# Mutational analysis of a nanobody designed against a DUF1934 family protein

The target was a DUF1934 family protein from *Pseudostreptobacillus hongkongensis*, possibly a single domain of it.

Target sequence: MEIEFLNLLDNERSVHNIECLMKENKYKFSIEKDEYEISIFDNELHISRMGEISYINKHKKGKITKSNMSLKDMSFDVYIVTTKLDIDDKNINLMYNMYTDRNAINLISSFDIKIKF

Starting nanobody (VHH, 119 residues): EVQLVESGGGLVQPGGSLRLSCAASGRTSGILIRGWFRQAPGQEREFVALILVNYGRTDYSDSAKGRFTISRDNAKNTVYLQMNSLKPEDTGVYFCAAYRLSRDGKLYWGQGTQVTVSS

The predicted pose of the binder on its target:
């Protein structure tokens, strides 16, 4: 599996060629100390991360979704707007914005994620 | 790349105060969390304080609560640690930290500033 992360605000890019465990609709893998799980549904994608910061991001094209993020004893909500979600047998193409507010006014970050199986 | 530079360390008497500064530069977009950690000789680096810079929420270690205050100046990409009622056990190297919300989402560290509390 190849996974490419692109931060659209500053063009920071990373590419990882990694082995993943596939079970049903789930792909589990690690990048450094972080544990990831990608869950694939018909029109949704869930990405969980367990590490220094932990979260579950739920991506539905054209929807605002909420993610509760955890660091140490602190948790906070982030609001995700998914602008692209294309899934086929070999590829996932995901683009989304993250905001501090449910009205999607205060942008935190913007990402382009590409996965090739 | 994020570069973090600490300043404001020094020698102070017990009961005294210091204000540490940490300036961030480079790829600072998406920095969500800033913090302070410290390391005494022969010990592991320990948590002191953190702040969610976009929200303003803070958290402190038990040893810092009531004596230390973390604050921010987002226009300067700078966070501060106001340290009051300093004790000899506060002696150590103070590191600032930043967490950038990205895939490589690691804590970035400064080089540290020495704080010495002794008579």

The site consisted mostly of β-strands, with nonpolar target residues such as F5, M74, F76 and F111 alongside charged ones such as D10, E12, D34 and R49. Numbering is sequential along each chain rather than by an antibody scheme. All structures and binding effects described here were predicted, and none was measured. Each variant was built from the current lead and compared with it.

## 1. R103A

R103A, in CDR3, ranked higher than the starting design and became the current lead. The arginine had lain against target F5, H16 and I31 and formed salt bridges with E32 and D34. Alanine retained only F5 and added a backbone hydrogen bond to target Y55. Those losses make the gain hard to explain, although a small residue may have let the loop settle better.

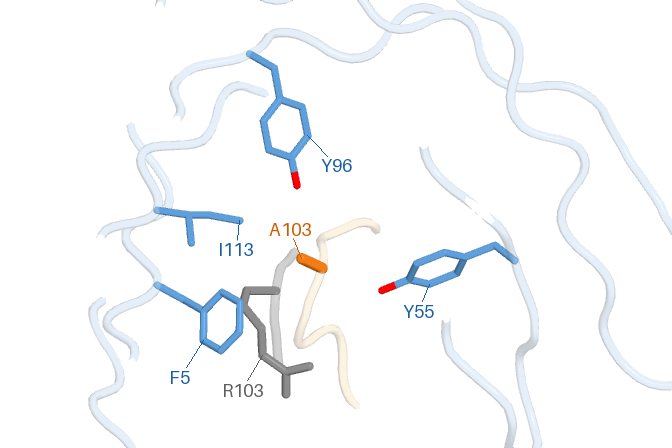
R103A near target F5, Y55 and Y96, with the old binder laid onto the new pose, the old side chain gray, the new one orange and target residues blue. Each close-up shows one of several predicted models, with close polar atoms joined by dashes; some don't hold up in repeat predictions, and the text doesn't count them.

## 2. S102G and G105I

Together, the CDR3 mutations S102G and G105I were predicted to stabilize the complex, and both were kept. Glycine gave up the serine's packing against target F111. Isoleucine replaced a backbone hydrogen bond to target R49 with packing against R49, I53 and Y55. The added nonpolar burial plausibly helped, but neither mutation was tested alone.

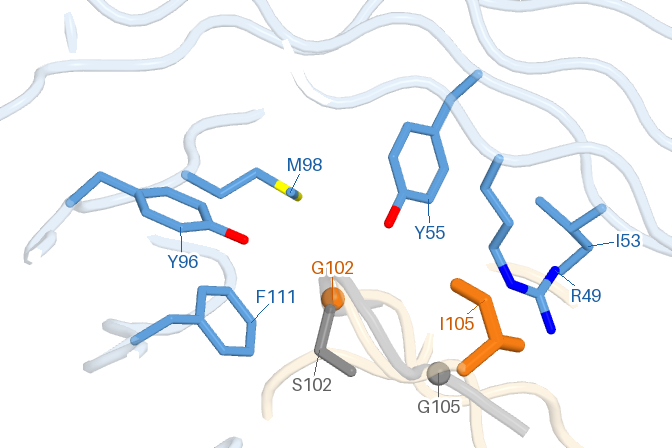
S102G and G105I among target R49, I53, Y55 and F111.

## 3. L52Y

L52Y, in CDR2, left the ranking about the same and was not retained. Leucine had touched target M74 and F76, whereas tyrosine met only F76. The pose shifted, and new salt bridges to target E12 and K72 may have offset contacts lost elsewhere.

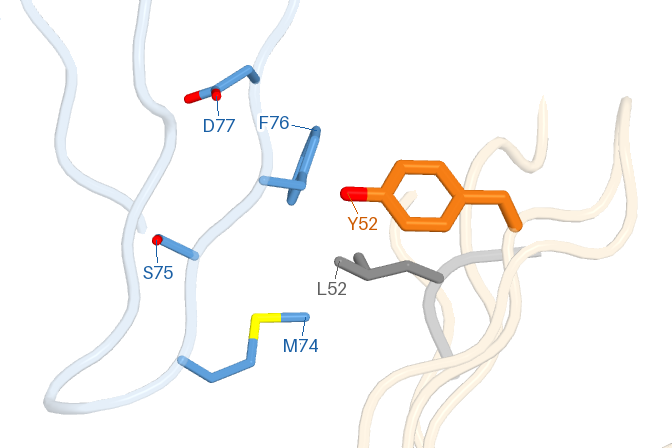
L52Y beside target M74 and F76.

## 4. S29G

With S29G, in CDR1, the nanobody was about as likely to bind, by the model, and the current lead stood. Serine had only grazed target L9, I108 and S109, and glycine was similarly distant from D10 and I108, suggesting that this side chain contributed little.

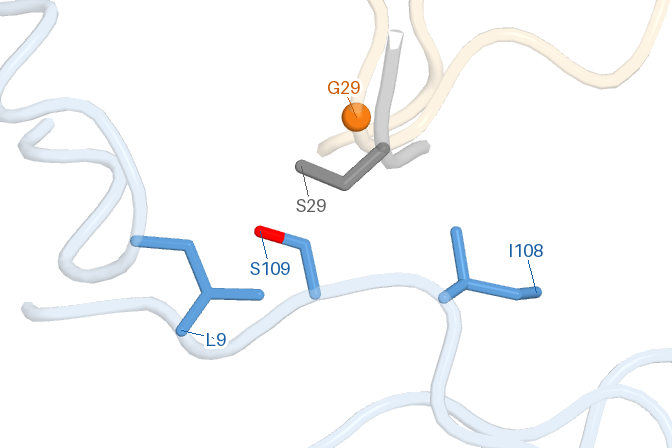
S29G near target L9, I108 and S109.

## 5. Y55N and R100Y

The variant combining Y55N in CDR2 with R100Y in CDR3 ranked lower and was discarded. Binder Y55 had rested on target F76 and hydrogen-bonded to the D77 backbone, while asparagine made no lasting contact. At position 100, salt bridges to target D10 and E12 gave way to hydrogen bonds with N7 and D10. Either the lost ring or the lost charge pairing could have been responsible.

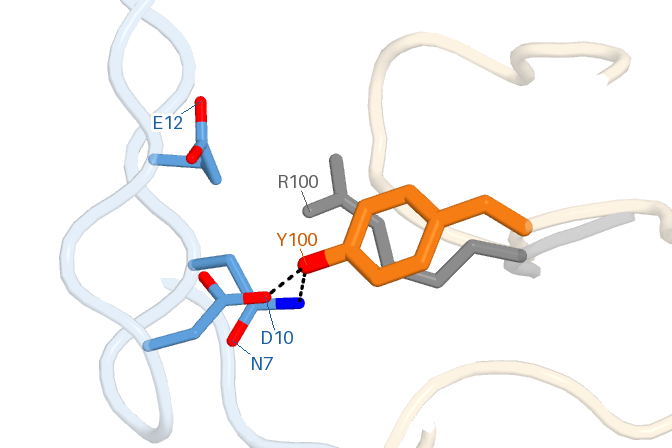
R100Y with target N7, D10 and E12.

## 6. G30L and T58I

G30L in CDR1 and T58I in CDR2 made the design more likely to bind, by the model, and both entered the current lead. Leucine settled against target L9 and D10, replacing the glycine's backbone hydrogen bond to I108. Position 58 went from brushing target M74 to having no steady partner. The pose shifted, bringing binder R27 into a salt bridge with target E12 and binder Y55 against target I108. Leucine was the more direct explanation, though the two effects were not separated.

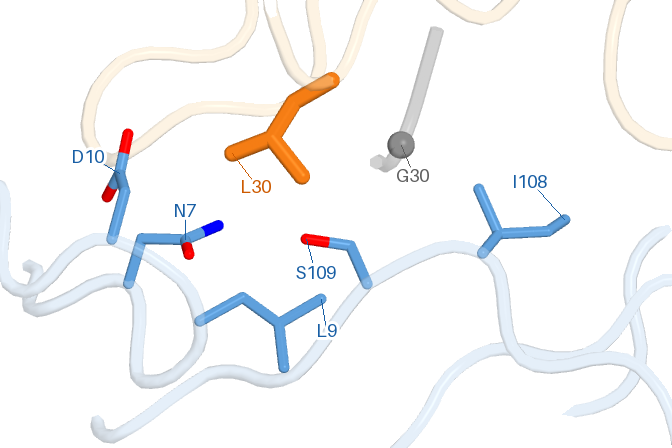
G30L near target L9, D10 and I108.

## 7. L101Y

L101Y, in CDR3, was predicted to destabilize the complex and was dropped. Leucine's backbone had hydrogen-bonded to target N7 and S109. Tyrosine kept the N7 bond and reached M69, M98 and F111, but binder D104 and I105 lost their hydrogen bonds to target H16 and R49. Accommodating the ring may have displaced the rest of the loop.

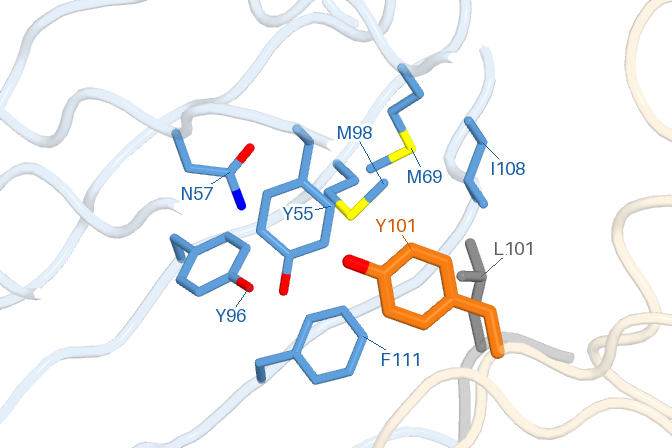
L101Y among target M69, M98 and F111.

## 8. L50W and N54V

The CDR2 pair L50W and N54V produced no clear change in rank and was not adopted. Tryptophan contacted target M74 just as leucine had, so its extra bulk found no new partner. Position 54 exchanged target I108 for T100, and gains and losses elsewhere apparently balanced.

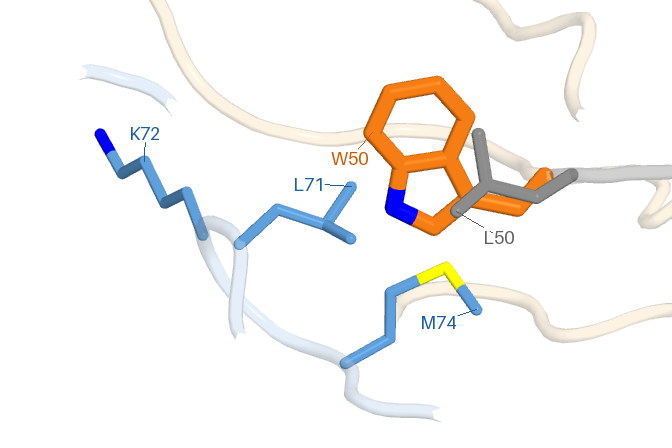
L50W near target L71, K72 and M74.

## 9. L30K

L30K ranked lower, and leucine was retained. Lysine only skimmed target L9, D10 and I108 and formed no salt bridge with the aspartate. Binder L32 and Y55 also lost contact with target F76 and I108, respectively. A flexible, charged chain seemed a poor substitute for leucine's nonpolar fit against L9 and D10.

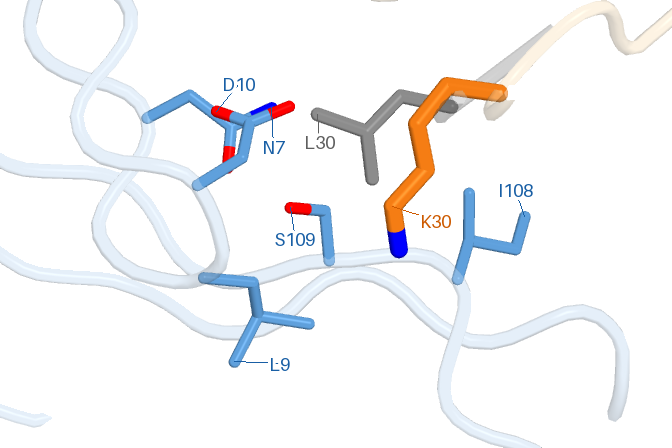
L30K beside target L9, D10 and I108.

## 10. L101F and I105Y

Introducing L101F and I105Y into CDR3 left the nanobody less likely to bind, by the model, so neither was kept. Both positions preserved their backbone hydrogen bonds. Phenylalanine added packing with target I53 and F76, and tyrosine with target I53, Y55 and M69. However, binder D104 again lost its bond to target H16. As with L101Y, aromatic bulk may have strained the loop, though either ring could have been the cause.

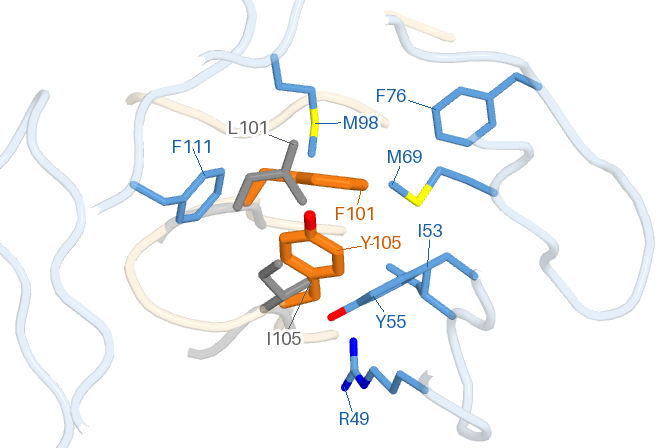
L101F and I105Y among target I53, Y55, M69, F76 and F111.

## 11. Y99D and D104I

Y99D with D104I, both in CDR3, ranked level with the current lead, which remained in place. Position 99 largely lost its contact with target I53. At position 104, hydrogen bonds to target S14 and H16 became packing against those residues and F5. Opposing effects may have cancelled.

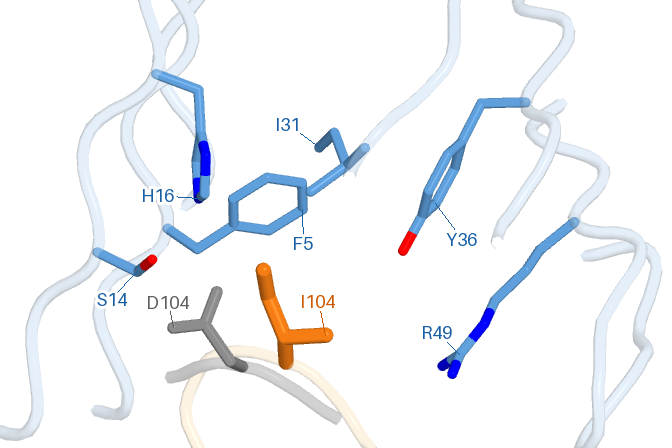
D104I with target F5, S14 and H16.

## 12. L30T

L30T was predicted to destabilize the complex severely and was rejected. Threonine lay against target I108 and S109 instead of L9 and D10. The pose shifted, undoing the salt bridge from binder R27 to target E12 and the contact of binder Y55 with target I108. Both had arrived with G30L and T58I, suggesting that leucine helped hold that orientation.

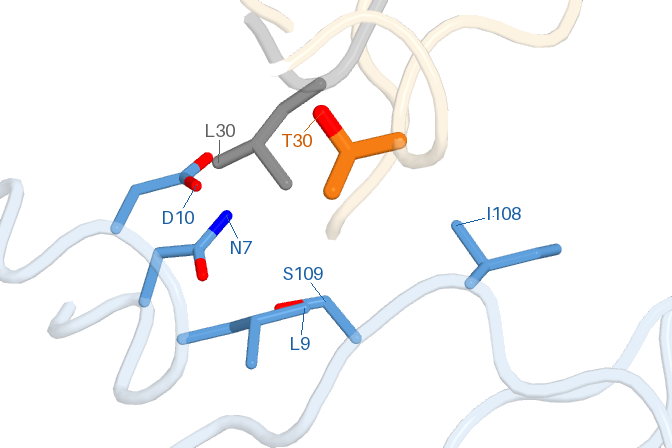
L30T near target L9, D10, I108 and S109.

## 13. D104R

D104R ranked higher and became the current lead. Aspartate had hydrogen-bonded to target S14 and H16. Arginine extended along F5 and I31, formed a salt bridge with D34 and hydrogen-bonded to Y36, much as binder R103 had once engaged this patch. A long chain with a positive tip appeared to suit a nonpolar surface bordered by acid, despite the like charge of target R49 nearby.

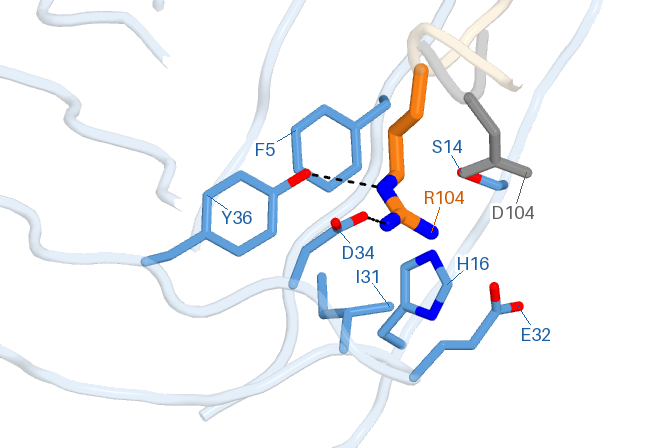
D104R among target F5, I31, D34 and Y36.

## 14. L107F

The CDR3 mutation L107F made binding less likely, by the model, and was not carried forward. Phenylalanine maintained leucine's contact with target E52 and added L71. The contacts did not explain the decline.

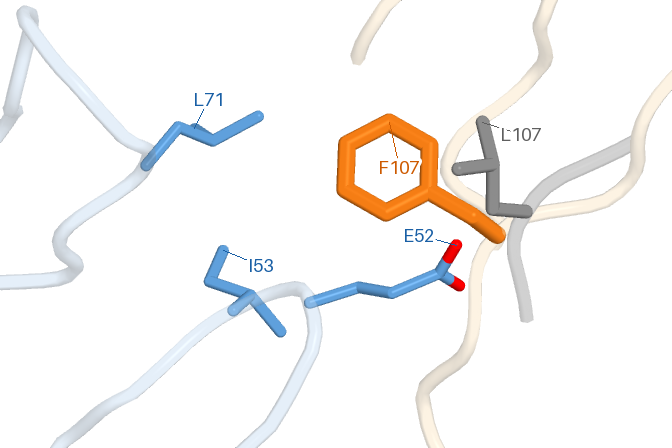
L107F near target E52, I53 and L71.

## 15. N54E and Y99L

Predicted stability was essentially unchanged by N54E and Y99L, and both were set aside. Glutamate loosened the contact that asparagine had made with target I108, while position 99 traded target L71 for I53 and F76. Binder L52 and Y55 lost F76, so the nonpolar contacts seemed mainly to have been redistributed.

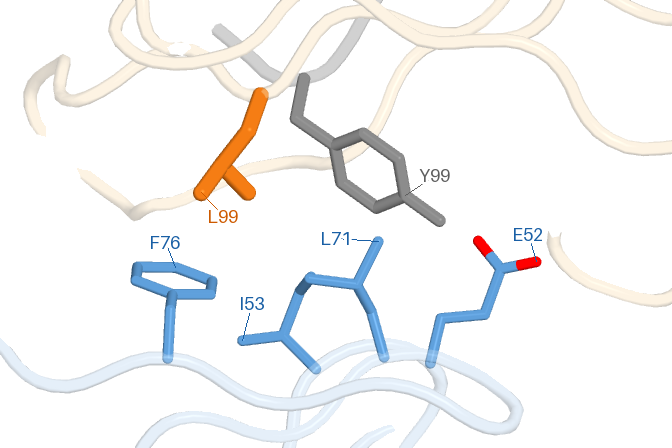
Y99L among target I53, L71 and F76.

## 16. R104I

R104I ranked lower, so arginine stayed. Isoleucine touched target F5 but lost I31, the D34 salt bridge and the Y36 hydrogen bond. Binder I105 also lost its backbone bond to target R49. Nonpolar contact alone apparently could not replace arginine's reach and charge.

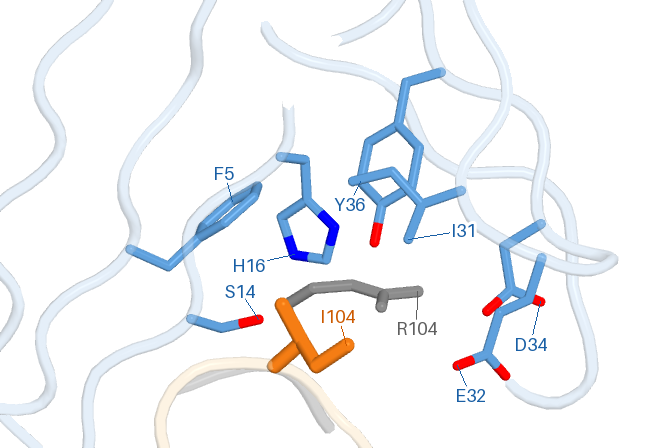
R104I with target F5, I31, D34 and Y36.

## 17. K106T

K106T, in CDR3, had no appreciable effect on rank and was not kept. Neither lysine nor threonine engaged the target steadily, consistent with a side chain outside the interface.

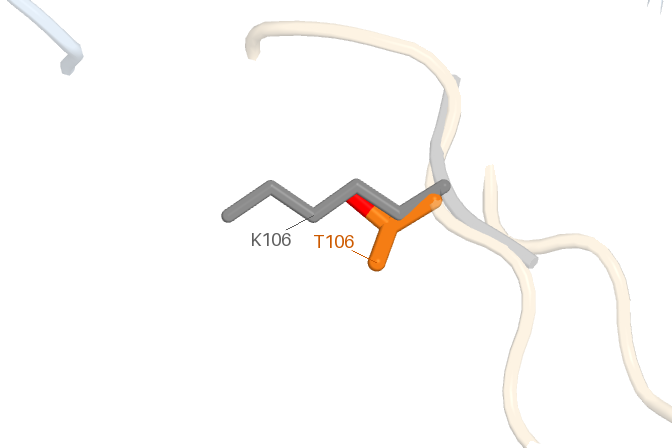
K106T, with no target residue close enough to be drawn.

## 18. L30Y and R104I

The combination of L30Y and R104I was far less likely to bind, by the model, and was discarded. Tyrosine kept target L9 and D10, added N7, S109 and F111, and hydrogen-bonded to the target backbone. Isoleucine met target F5, H16 and I31 but again lacked the bonds to D34 and Y36. Binder L32, L50 and Y55 lost target F76, M74 and I108, respectively. The drop exceeded that for R104I alone, suggesting that tyrosine's local gains came at a cost to the wider fit.

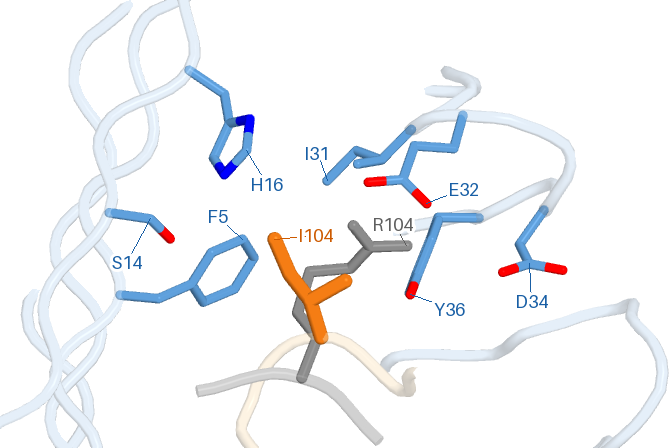
R104I near target F5, H16, I31 and D34.

## Final design and preferences of the target

The best design was the lead from variant 13, carrying G30L, T58I, S102G, R103A, D104R and G105I. It ranked far higher than the start, and its interface was predicted with confidence.

Final sequence: EVQLVESGGGLVQPGGSLRLSCAASGRTSLILIRGWFRQAPGQEREFVALILVNYGRIDYSDSAKGRFTISRDNAKNTVYLQMNSLKPEDTGVYFCAAYRLGARIKLYWGQGTQVTVSS

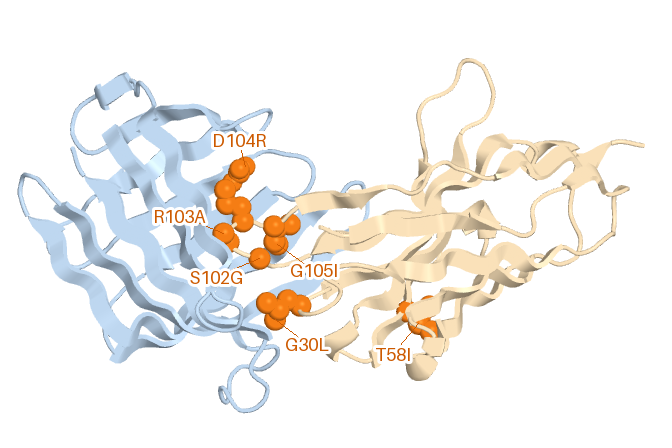
The final complex, with the target pale blue, the binder pale orange and side chains that differ from the start as orange spheres.

The predictions favored two well-supported anchors on the binder: a medium-sized nonpolar leucine at position 30 against target L9 and D10, and an arginine at 104 reaching past target F5 and I31 to D34 and Y36. Between them in sequence, they favored leucine at 101 and alanine at 103, with G102 and I105 supported only as a pair. The backbone of this CDR3 stretch hydrogen-bonded to target N7, E12 and R49.

In the modelled complex, binder L32, I33, L50, L52 and Y55 covered the nonpolar patch at target M74 and F76, while binder R27 and R100 paired with the acidic patch at target D10 and E12. Tested substitutions at binder positions 29, 50, 52, 54, 99 and 106 made little difference, though some were examined only in pairs.

The predictions disfavored lysine, threonine and probably tyrosine at binder position 30, aromatic rings at 101 and 107, isoleucine in place of R104, and the joint loss of Y55 and R100. Larger side chains often made more local contacts without raising the rank, so the surrounding fit appeared to matter more than added bulk.